Nanobody CDR swaps against a TfoX N-terminal domain-containing protein from Mucilaginibacter

The target is the TfoX N-terminal domain-containing protein from Mucilaginibacter, possibly one domain of a longer chain, and the binder is a nanobody.

Target sequence: MPYDKFLAERLRMALARVPNIVVEEQYKMGGVTFMVNDIMCTRAHRSGGIMQRCLPQLTDELVKNAGVQRMEMRGKPLKTGWLLISPEAVDSEAEFEFWLDIALEAGKVAKPSKKRTE

Starting nanobody sequence: QVQLVESGGGSVQAGGSLRLSCAASGTTGKPYLFGWFRQAPGKEREGVAALNSLAGETYYADSVKGRFTVSLDNAKNTVYLQMNSLKPEDTALYYCAASSRFSLNTLENPEYYYWGQGTQVTVSA

In silico complex, binder last:
């Protein structure tokens, strides 16, 4: 199934209102990733939820929220700093804005990736 | 909506202490960001201290570091500002502020959506 286009548009519109950032979209692996100032920030995931950054030290507390879990790779949870958020957890505008704030703040302190030749 | 009510202001001599309280009430969104601001006559409002309750972090203006302490009592939904070693230049109207948004580096006015009405602090020489 393709990613949730409504959710992706919601992210796009919200990011467009953030001052002083450069946003780039990357369409890979059945989803759309939003790069903010060259940092992977948030992504409309192919399963219909959001994959996003968080501050690594907040991971344990943030996953206590319903519909929020550690990002997994091959059935194993990643350590810290990444969340998978169900659509139900961002249903209200207040919930959506809160999670986007978490992602944006985490992106500000993340180290930029070196540009790749790939 | 969140309502904020400050108390604990008053007059004190230089070197003294005061503890400001800010009771938060309301049913809309849980605030994670709390701040104290002040405005002296003829000056712009400035951030004094802030607390991000989710990150467990506090922030202070350079002019109050080491003298002021911000804290939160979750059970009472009350934010405190303990002000020690008060100076005449600390005389101002002190405001409590809050936001349900998430932010780090939180001494800036635009980060706060809810504001109290202020409590006066007067420090005589």
């Amino acid at each position: 199934m393709p990613y949730d286009k409504f959710l992706a548009e919601r992210l796009r519109m919200a990011l467009a209102r953030v001052p002083n950032i450069v946003v780039e979209e990357q369409y890979k692996m059945g989803g759309v990733t939003f790069m903010v100032n060259d940092i992977m920030c948030t992504r409309a995931h192919r399963s219909g939820g959001i994959m996003q950054r968080c501050l690594p030290q907040l991971t344990d507390e943030l996953v206590k929220n319903a519909g929020v879990q550690r990002m997994e790779m091959r059935g194993k949870p990643l350590k810290t700093g990444w969340l998978l958020i169900s659509p139900e957890a961002v249903d209200s505008e207040a919930e959506f804005e809160f999670w986007l704030d978490i992602a944006l703040e985490a992106g500000k302190v993340a180290k930029p990736s070196k540009k790749r030749t790939e | 909506q969140v309502q904020l009510v400050e108390s604990g202001g008053g007059s004190v001599q230089a070197g003294g202490s005061l503890r400001l309280s800010c009771a938060a009430s309301g049913t809309t969104g849980k605030p994670y960001l709390f701040g104290w601001f002040r405005q002296a006559p003829g000056k712009e409002r400035e951030g004094v201290a802030a607390l991000n309750s989710l990150a467990g972090e506090t922030y202070y203006a350079d002019s109050v570091k080491g003298r002021f302490t911000v804290s939160l009592d979750n059970a009472k939904n009350t934010v405190y500002l303990q002000m020690n070693s008060l100076k005449p230049e600390d005389t101002a109207l002190y405001y409590c502020a809050a936001s349900s948004r998430f932010s780090l580096n939180t001494l800036e006015n635009p980060e706060y959506y809810y504001w109290g009405q202020g409590t006066q602090v007067t420090v005589s020489a």

Everything said here about structure and binding was computed from predicted structures, and none of it was measured.

The first mutant was F102Y/L104H, made on the starting nanobody, which served as the current lead. Both positions sit in CDR3. F102 is a large, greasy aromatic and L104 a greasy aliphatic; Y keeps the ring but adds a hydroxyl, while H is a smaller, more polar ring. The lead had no reliable predicted placement on the target, so no contacts could be assigned to either old residue. Annotation for F102Y/L104H: affinity-reducing, by prediction. The lead stayed as it was. The mutant had no trustworthy placement either, so the contacts don't explain the drop; the added polarity in a greasy stretch of loop may have counted against it.

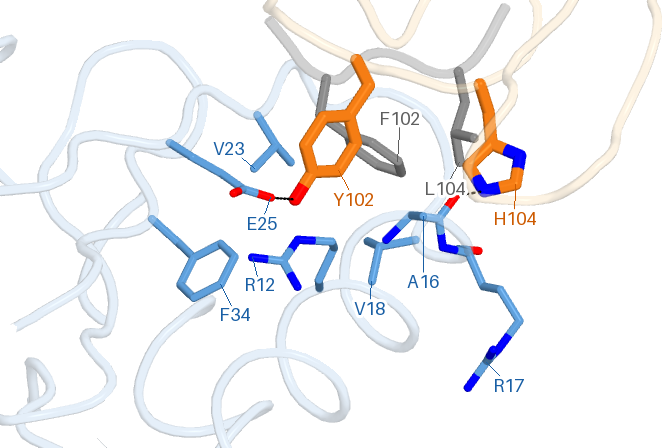
F102Y/L104H in close-up, with the old side chains in gray, the new ones in orange and target residues including R12, R17, V23 and F34 in blue. The close-ups each come from a single predicted structure, whose polar contacts are dashed; some don't hold up in repeat predictions, and the text doesn't count them.

Next came K30R/F102L, again on the starting nanobody. K30 lies in CDR1, and its swap to R kept the positive charge but changed the head group to a broader one. In CDR3, F102L removed the aromatic ring and left a smaller greasy side chain. Neither old residue had a contact that could be trusted. When introduced into this binder, K30R/F102L was predicted to impair binding to the target, and the lead was kept. Without a dependable pose for the mutant, the two swaps can't be separated, though losing the aromatic ring at 102 is a possible cause.

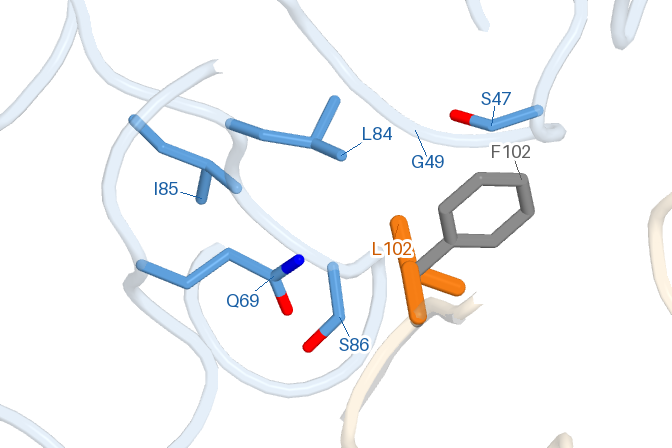
The F102L swap, shown near target residues S47, Q69, L84 and I85.

The third mutant, Y32R/R101K, paired a CDR1 position with a CDR3 position. Y32R traded an aromatic side chain for a long, charged one, while R101K exchanged one positive residue for another. The old contacts were unknown here too. Y32R/R101K, compared with the current lead, was predicted to reduce affinity for the target, so it was dropped. No reliable contacts appeared for R32 or K101. The loss of an aromatic at 32 may have mattered, but the pair doesn't show which swap did the harm.

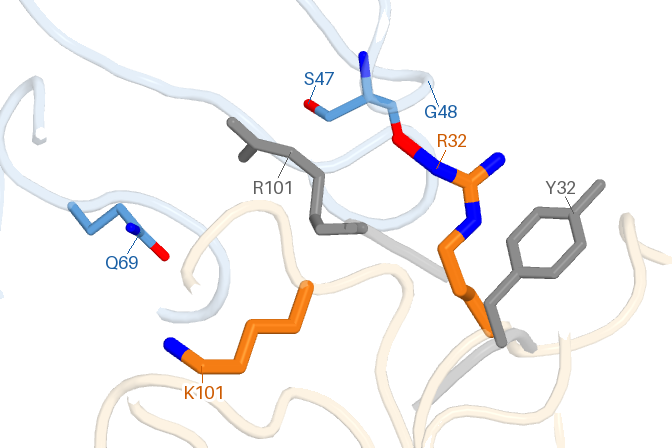
Y32R and R101K, with target residues S47, G48 and Q69 drawn.

L54E/S103G brought in CDR2 for the first time. L54E replaced a greasy side chain with an acidic one, and S103G, in CDR3, removed a small polar side chain altogether, leaving a more flexible backbone. Neither L54 nor S103 had an assignable target contact in the lead. The annotation for L54E/S103G was affinity-reducing, again as a prediction, and the lead held. The mutant's placement was no clearer. This target carries many acidic residues, so a new negative charge could plausibly have been unwelcome, but that remains a guess without a pose.

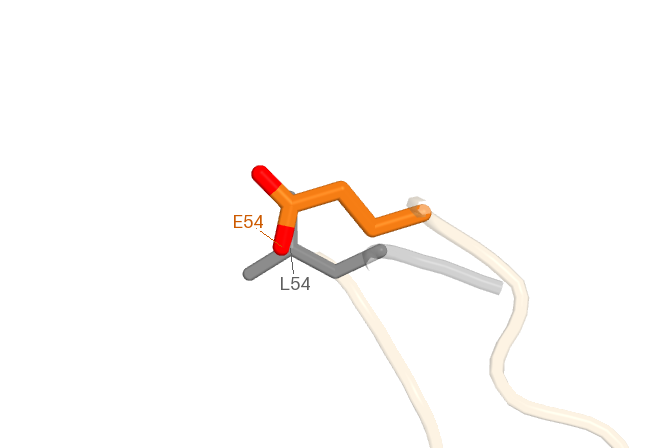
The L54E swap in CDR2, with no target residue close enough to be drawn.

F102M/L104I kept both CDR3 positions hydrophobic. M is flexible and unbranched where F is a flat ring, and I carries the same number of carbons as L but branches closer to the backbone. What the old pair touched could not be said. When introduced into this binder, F102M/L104I was predicted to impair binding to the target. The lead was not replaced. With no dependable contacts before or after, the inference has to be modest: greasiness alone may not have been enough, and side-chain shape may have mattered as well.

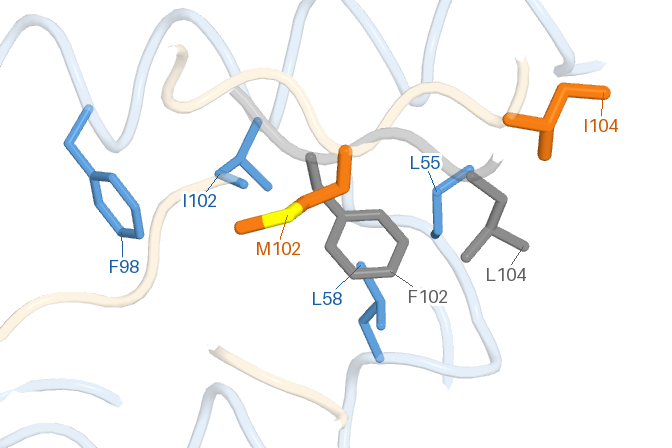
F102M and L104I, drawn with target residues L55, L58, F98 and I102.

R101N/L104A shortened two CDR3 side chains. R101N took away a positive charge and left a small polar amide; L104A cut a greasy side chain down to a methyl group. The lead still gave no contacts to assign to R101 or L104. Compared with the current lead, R101N/L104A was predicted to reduce affinity for the target, and it was not carried forward. The new residues had no trustworthy placement. The loss of charge and greasy bulk together is a reasonable suspicion, with no way to divide the blame.

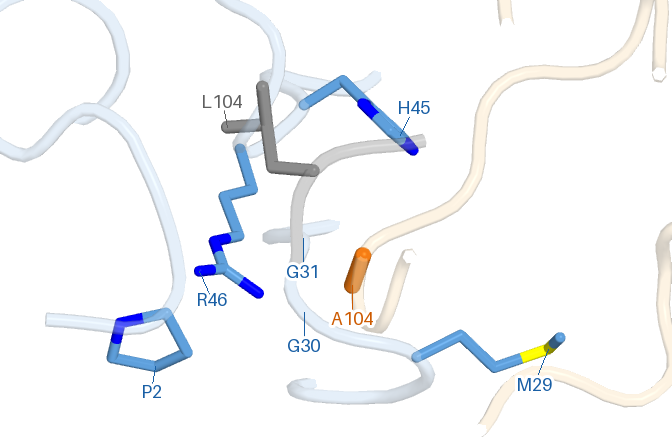
The L104A swap, with target residues P2, M29, H45 and R46 among those drawn.

L54M/R101K was a milder pair on paper. In CDR2, L54M kept a hydrophobic side chain but made it longer and more flexible. In CDR3, R101K kept the charge and changed the head group. As before, neither old residue had a dependable contact. The annotation for L54M/R101K was affinity-reducing, as a prediction, and the lead stayed in place. No clear contacts emerged for M54 or K101. R can spread its charge over several hydrogen-bonding groups where K has one amine, which may be part of the reason, though M54 changed at the same time.

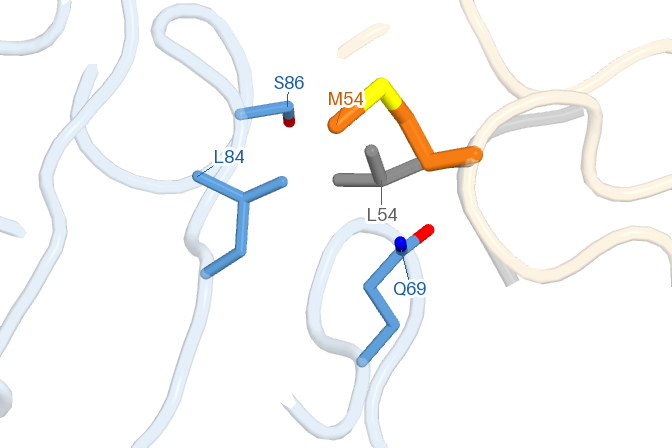
The L54M swap, with target residues Q69, L84 and S86 drawn.

F102L/S103G changed two neighbors in CDR3. The first swap lost an aromatic ring and the second lost a side chain, so this part of the loop became both smaller and more flexible. The lead offered no assignable contacts for F102 or S103. When introduced into this binder, F102L/S103G was predicted to impair binding to the target, and the lead was retained. The mutant's pose was equally uncertain. The reduced bulk is a plausible cause, not one the contacts demonstrate.

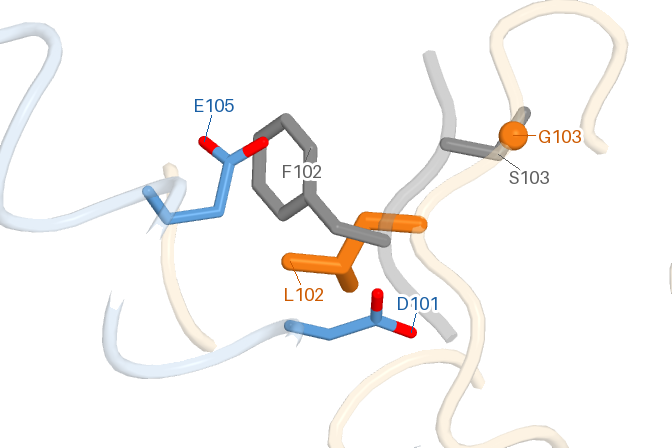
F102L and S103G, with target residues D101 and E105 drawn.

L33G/L104E joined a CDR1 position to a CDR3 position. L33G removed a greasy side chain completely, while L104E replaced one with a negatively charged side chain. No contacts were known for either leucine. L33G/L104E, compared with the current lead, was predicted to reduce affinity for the target, so the starting nanobody remained the base. Neither new residue had a reliable contact. Lost hydrophobic bulk, common to both swaps, may have contributed.

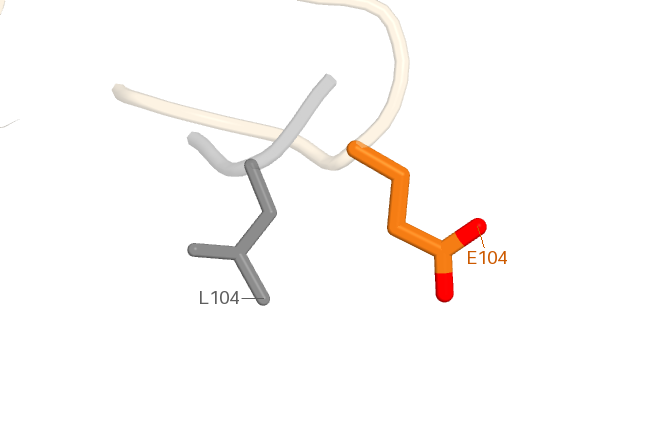
The L104E swap in CDR3, with no target residue near enough to be drawn.

Y32M/F102A removed two aromatic rings, one from CDR1 and one from CDR3. M is still greasy but flexible, and A leaves very little surface to bury. What Y32 and F102 touched was not known with any confidence. The annotation for Y32M/F102A was affinity-reducing, by prediction, and the mutant was set aside. No dependable pose replaced the old one. The loss of aromatic surface is the simplest inference, but the pair doesn't say which ring mattered more.

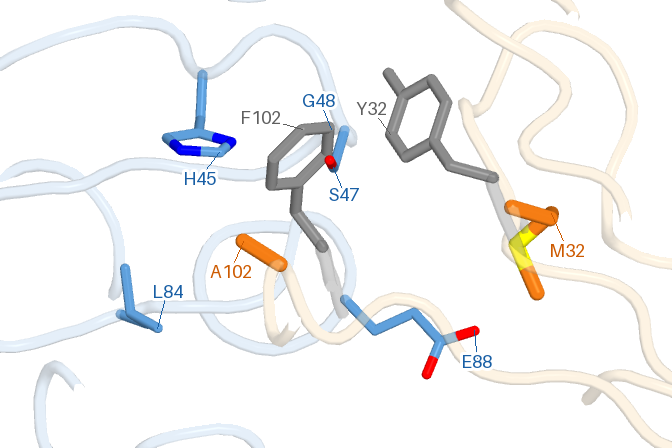
Y32M and F102A, with target residues H45, S47, L84 and E88 among those drawn.

F102A/S103K combined a loss with a gain in CDR3: A removed the aromatic bulk at 102, while K put a long, positively charged side chain where a small S had been. The old contacts at both positions were still undetermined. When introduced into this binder, F102A/S103K was predicted to impair binding to the target, leaving the lead unchanged. The mutant had no reliable placement. The lost ring at 102 may have outweighed anything the new charge offered, but the contacts can't confirm it.

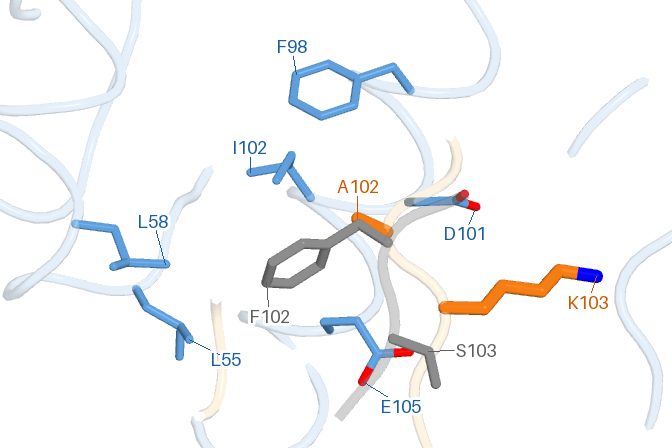
F102A and S103K, with target residues L58, F98, D101 and E105 among those drawn.

K30R/S103R placed arginine in both CDR1 and CDR3. K30R preserved a positive charge, whereas S103R added one and much more reach. The lead had no trustworthy contact at either position. Compared with the current lead, K30R/S103R was predicted to enhance affinity for the target, by a large margin, and it became the new lead. R103 now formed a salt bridge with target D101, while R30 made no lasting contact. The opposite charges of R103 and D101 offer a likely reason, although K30R changed at the same time.

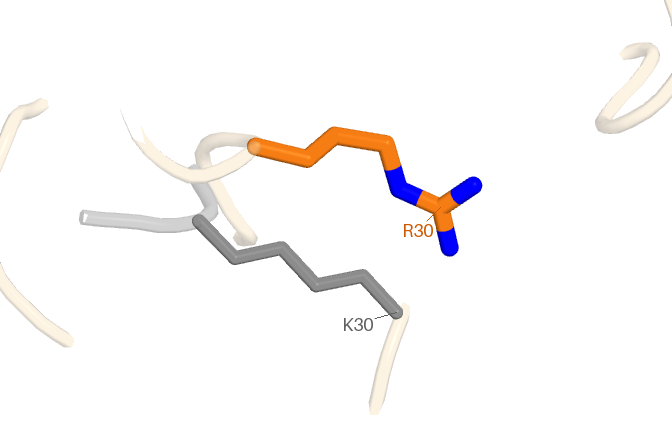
The K30R swap in CDR1, with no target residue close enough to be drawn.

P31L/S100H was built on that new lead. In CDR1, P31L exchanged a rigid ring for a flexible greasy side chain; in CDR3, S100H exchanged a small polar residue for a larger aromatic one. Neither P31 nor S100 had held a lasting contact with the target. The annotation for P31L/S100H was affinity-enhancing, a plain predicted gain, and the mutant became the current lead. The contacts account for little of it: H100 only grazed target F98, L31 still made no lasting contact, and L104 no longer rested against target E105. Neither swap can be credited alone.

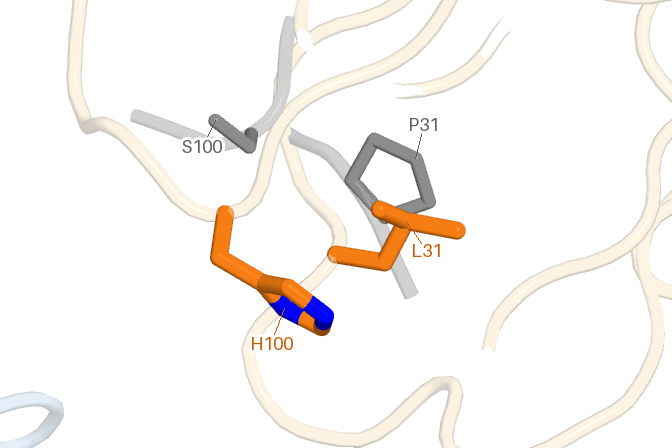
P31L and S100H, with no target residue close enough to be drawn.

R101Y/L104S returned to CDR3 on this lead, where the old contacts could now be read. R101 lay against target E97 and formed a salt bridge with target D101; L104 gave a hydrogen bond from its backbone to target E105. The swaps put an uncharged aromatic at 101 and a small polar side chain at 104. When introduced into this binder, R101Y/L104S was predicted to impair binding to the target severely, and the lead was kept. The reliable placement itself disappeared. Y101 could not replace the positive charge facing D101, which is a likely part of the cause.

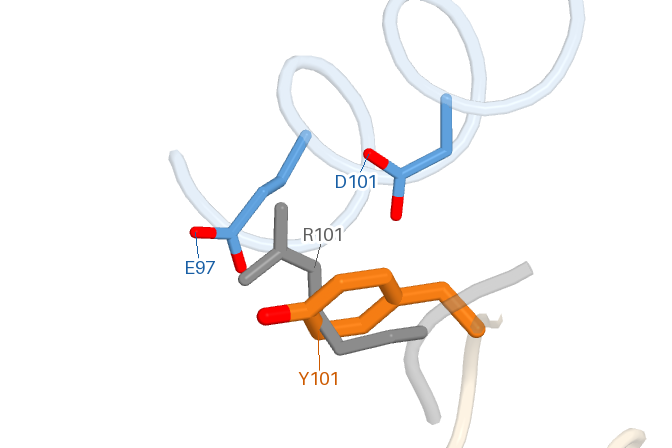
The R101Y swap, with target residues E97 and D101 drawn.

R30S/R101H tested an arginine in each of two loops. In CDR1, R30 had a hydrogen bond to target N65, a salt bridge with target E95 and contact with the F98 ring. In CDR3, R101 had the same E97 and D101 contacts as before. R30S/R101H, compared with the current lead, was predicted to reduce affinity for the target by a wide margin, so the lead did not change. S30 kept no lasting contact. H101 stayed against E97 but had a hydrogen bond to D101 in place of the salt bridge. Weaker charge pairing with an acidic surface fits both changes.

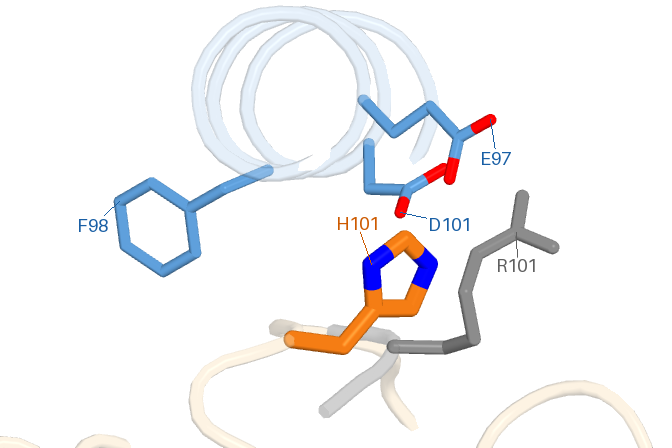
The R101H swap, with target residues E97, F98 and D101 drawn.

L54Y/L104G changed CDR2 and CDR3 together. L54 rested against target L58, and L104 again supplied its backbone hydrogen bond to target E105. Y brought a bulkier, partly polar ring to 54, while G removed the side chain at 104. The annotation for L54Y/L104G was strongly affinity-reducing, as a prediction, and the lead remained in force. No dependable pose survived. The larger ring may have fitted poorly against L58, but the change at 104 could equally have contributed.

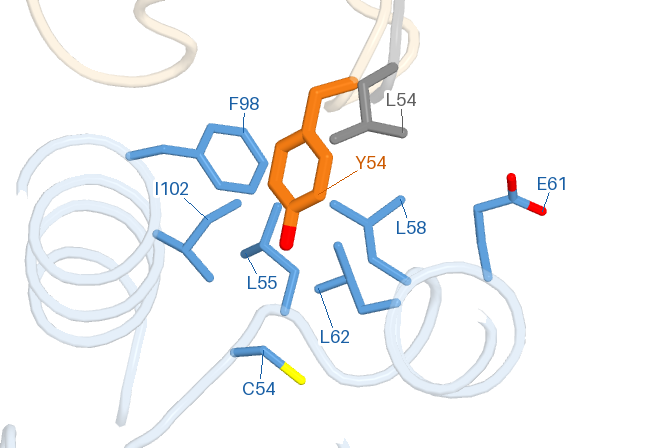
The L54Y swap, with target residues L55, L58, L62 and F98 among those drawn.

The overall best was therefore the mutant carrying K30R, S103R, P31L and S100H together, predicted to bind far better than the starting nanobody.

Final nanobody sequence: QVQLVESGGGSVQAGGSLRLSCAASGTTGRLYLFGWFRQAPGKEREGVAALNSLAGETYYADSVKGRFTVSLDNAKNTVYLQMNSLKPEDTALYYCAASHRFRLNTLENPEYYYWGQGTQVTVSA

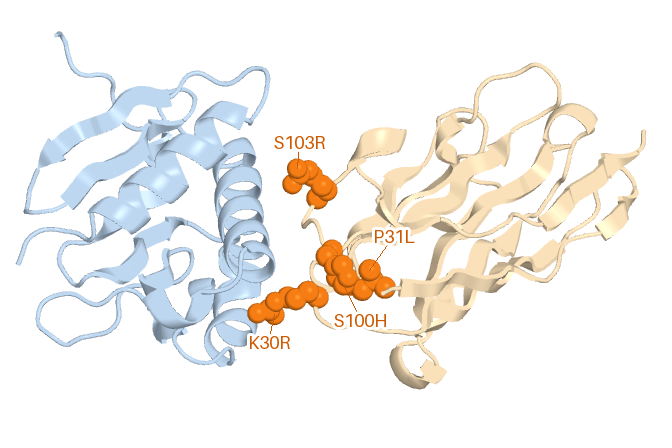
The whole final complex, with the target in pale blue, the nanobody in pale orange and the side chains that differ from the start as orange spheres.

Its predicted interface was confident. The site mixes acidic residues (E95, E97, D101, E105) with greasy ones (L58, F98, I102), and the predictions favor a binder that answers both. For the acids, they favor arginine at 30, 101 and 103. At 101, every replacement tried (K, N, Y and H) came out worse, always alongside another swap. Arginine at 30 fared badly beside F102L but well beside S103R, so it seems to depend on its surroundings. At 103, R arrived with K30R, and K was tried only with F102A, so a strict preference for R over K is unproven.

For the greasy patch, the predictions favor F at 102, which touched L58, F98, D101, I102 and E105 and also gave a backbone hydrogen bond to D101. Y, L, M and A all did worse there, each in a pair. Y32 against F98 and L54 against L58 look worth keeping on the same terms. L104 is subtler: its listed contact came from the backbone, yet six different replacements accompanied losses, so leucine is the safer choice. L31 and H100 came as a pair and are best kept as one.

What to avoid, on these predictions, is trimming 102, neutralizing 30 or 101, or adding acidic side chains at 54 or 104. Since every mutant carried two swaps, single swaps at these positions would be the most informative next test.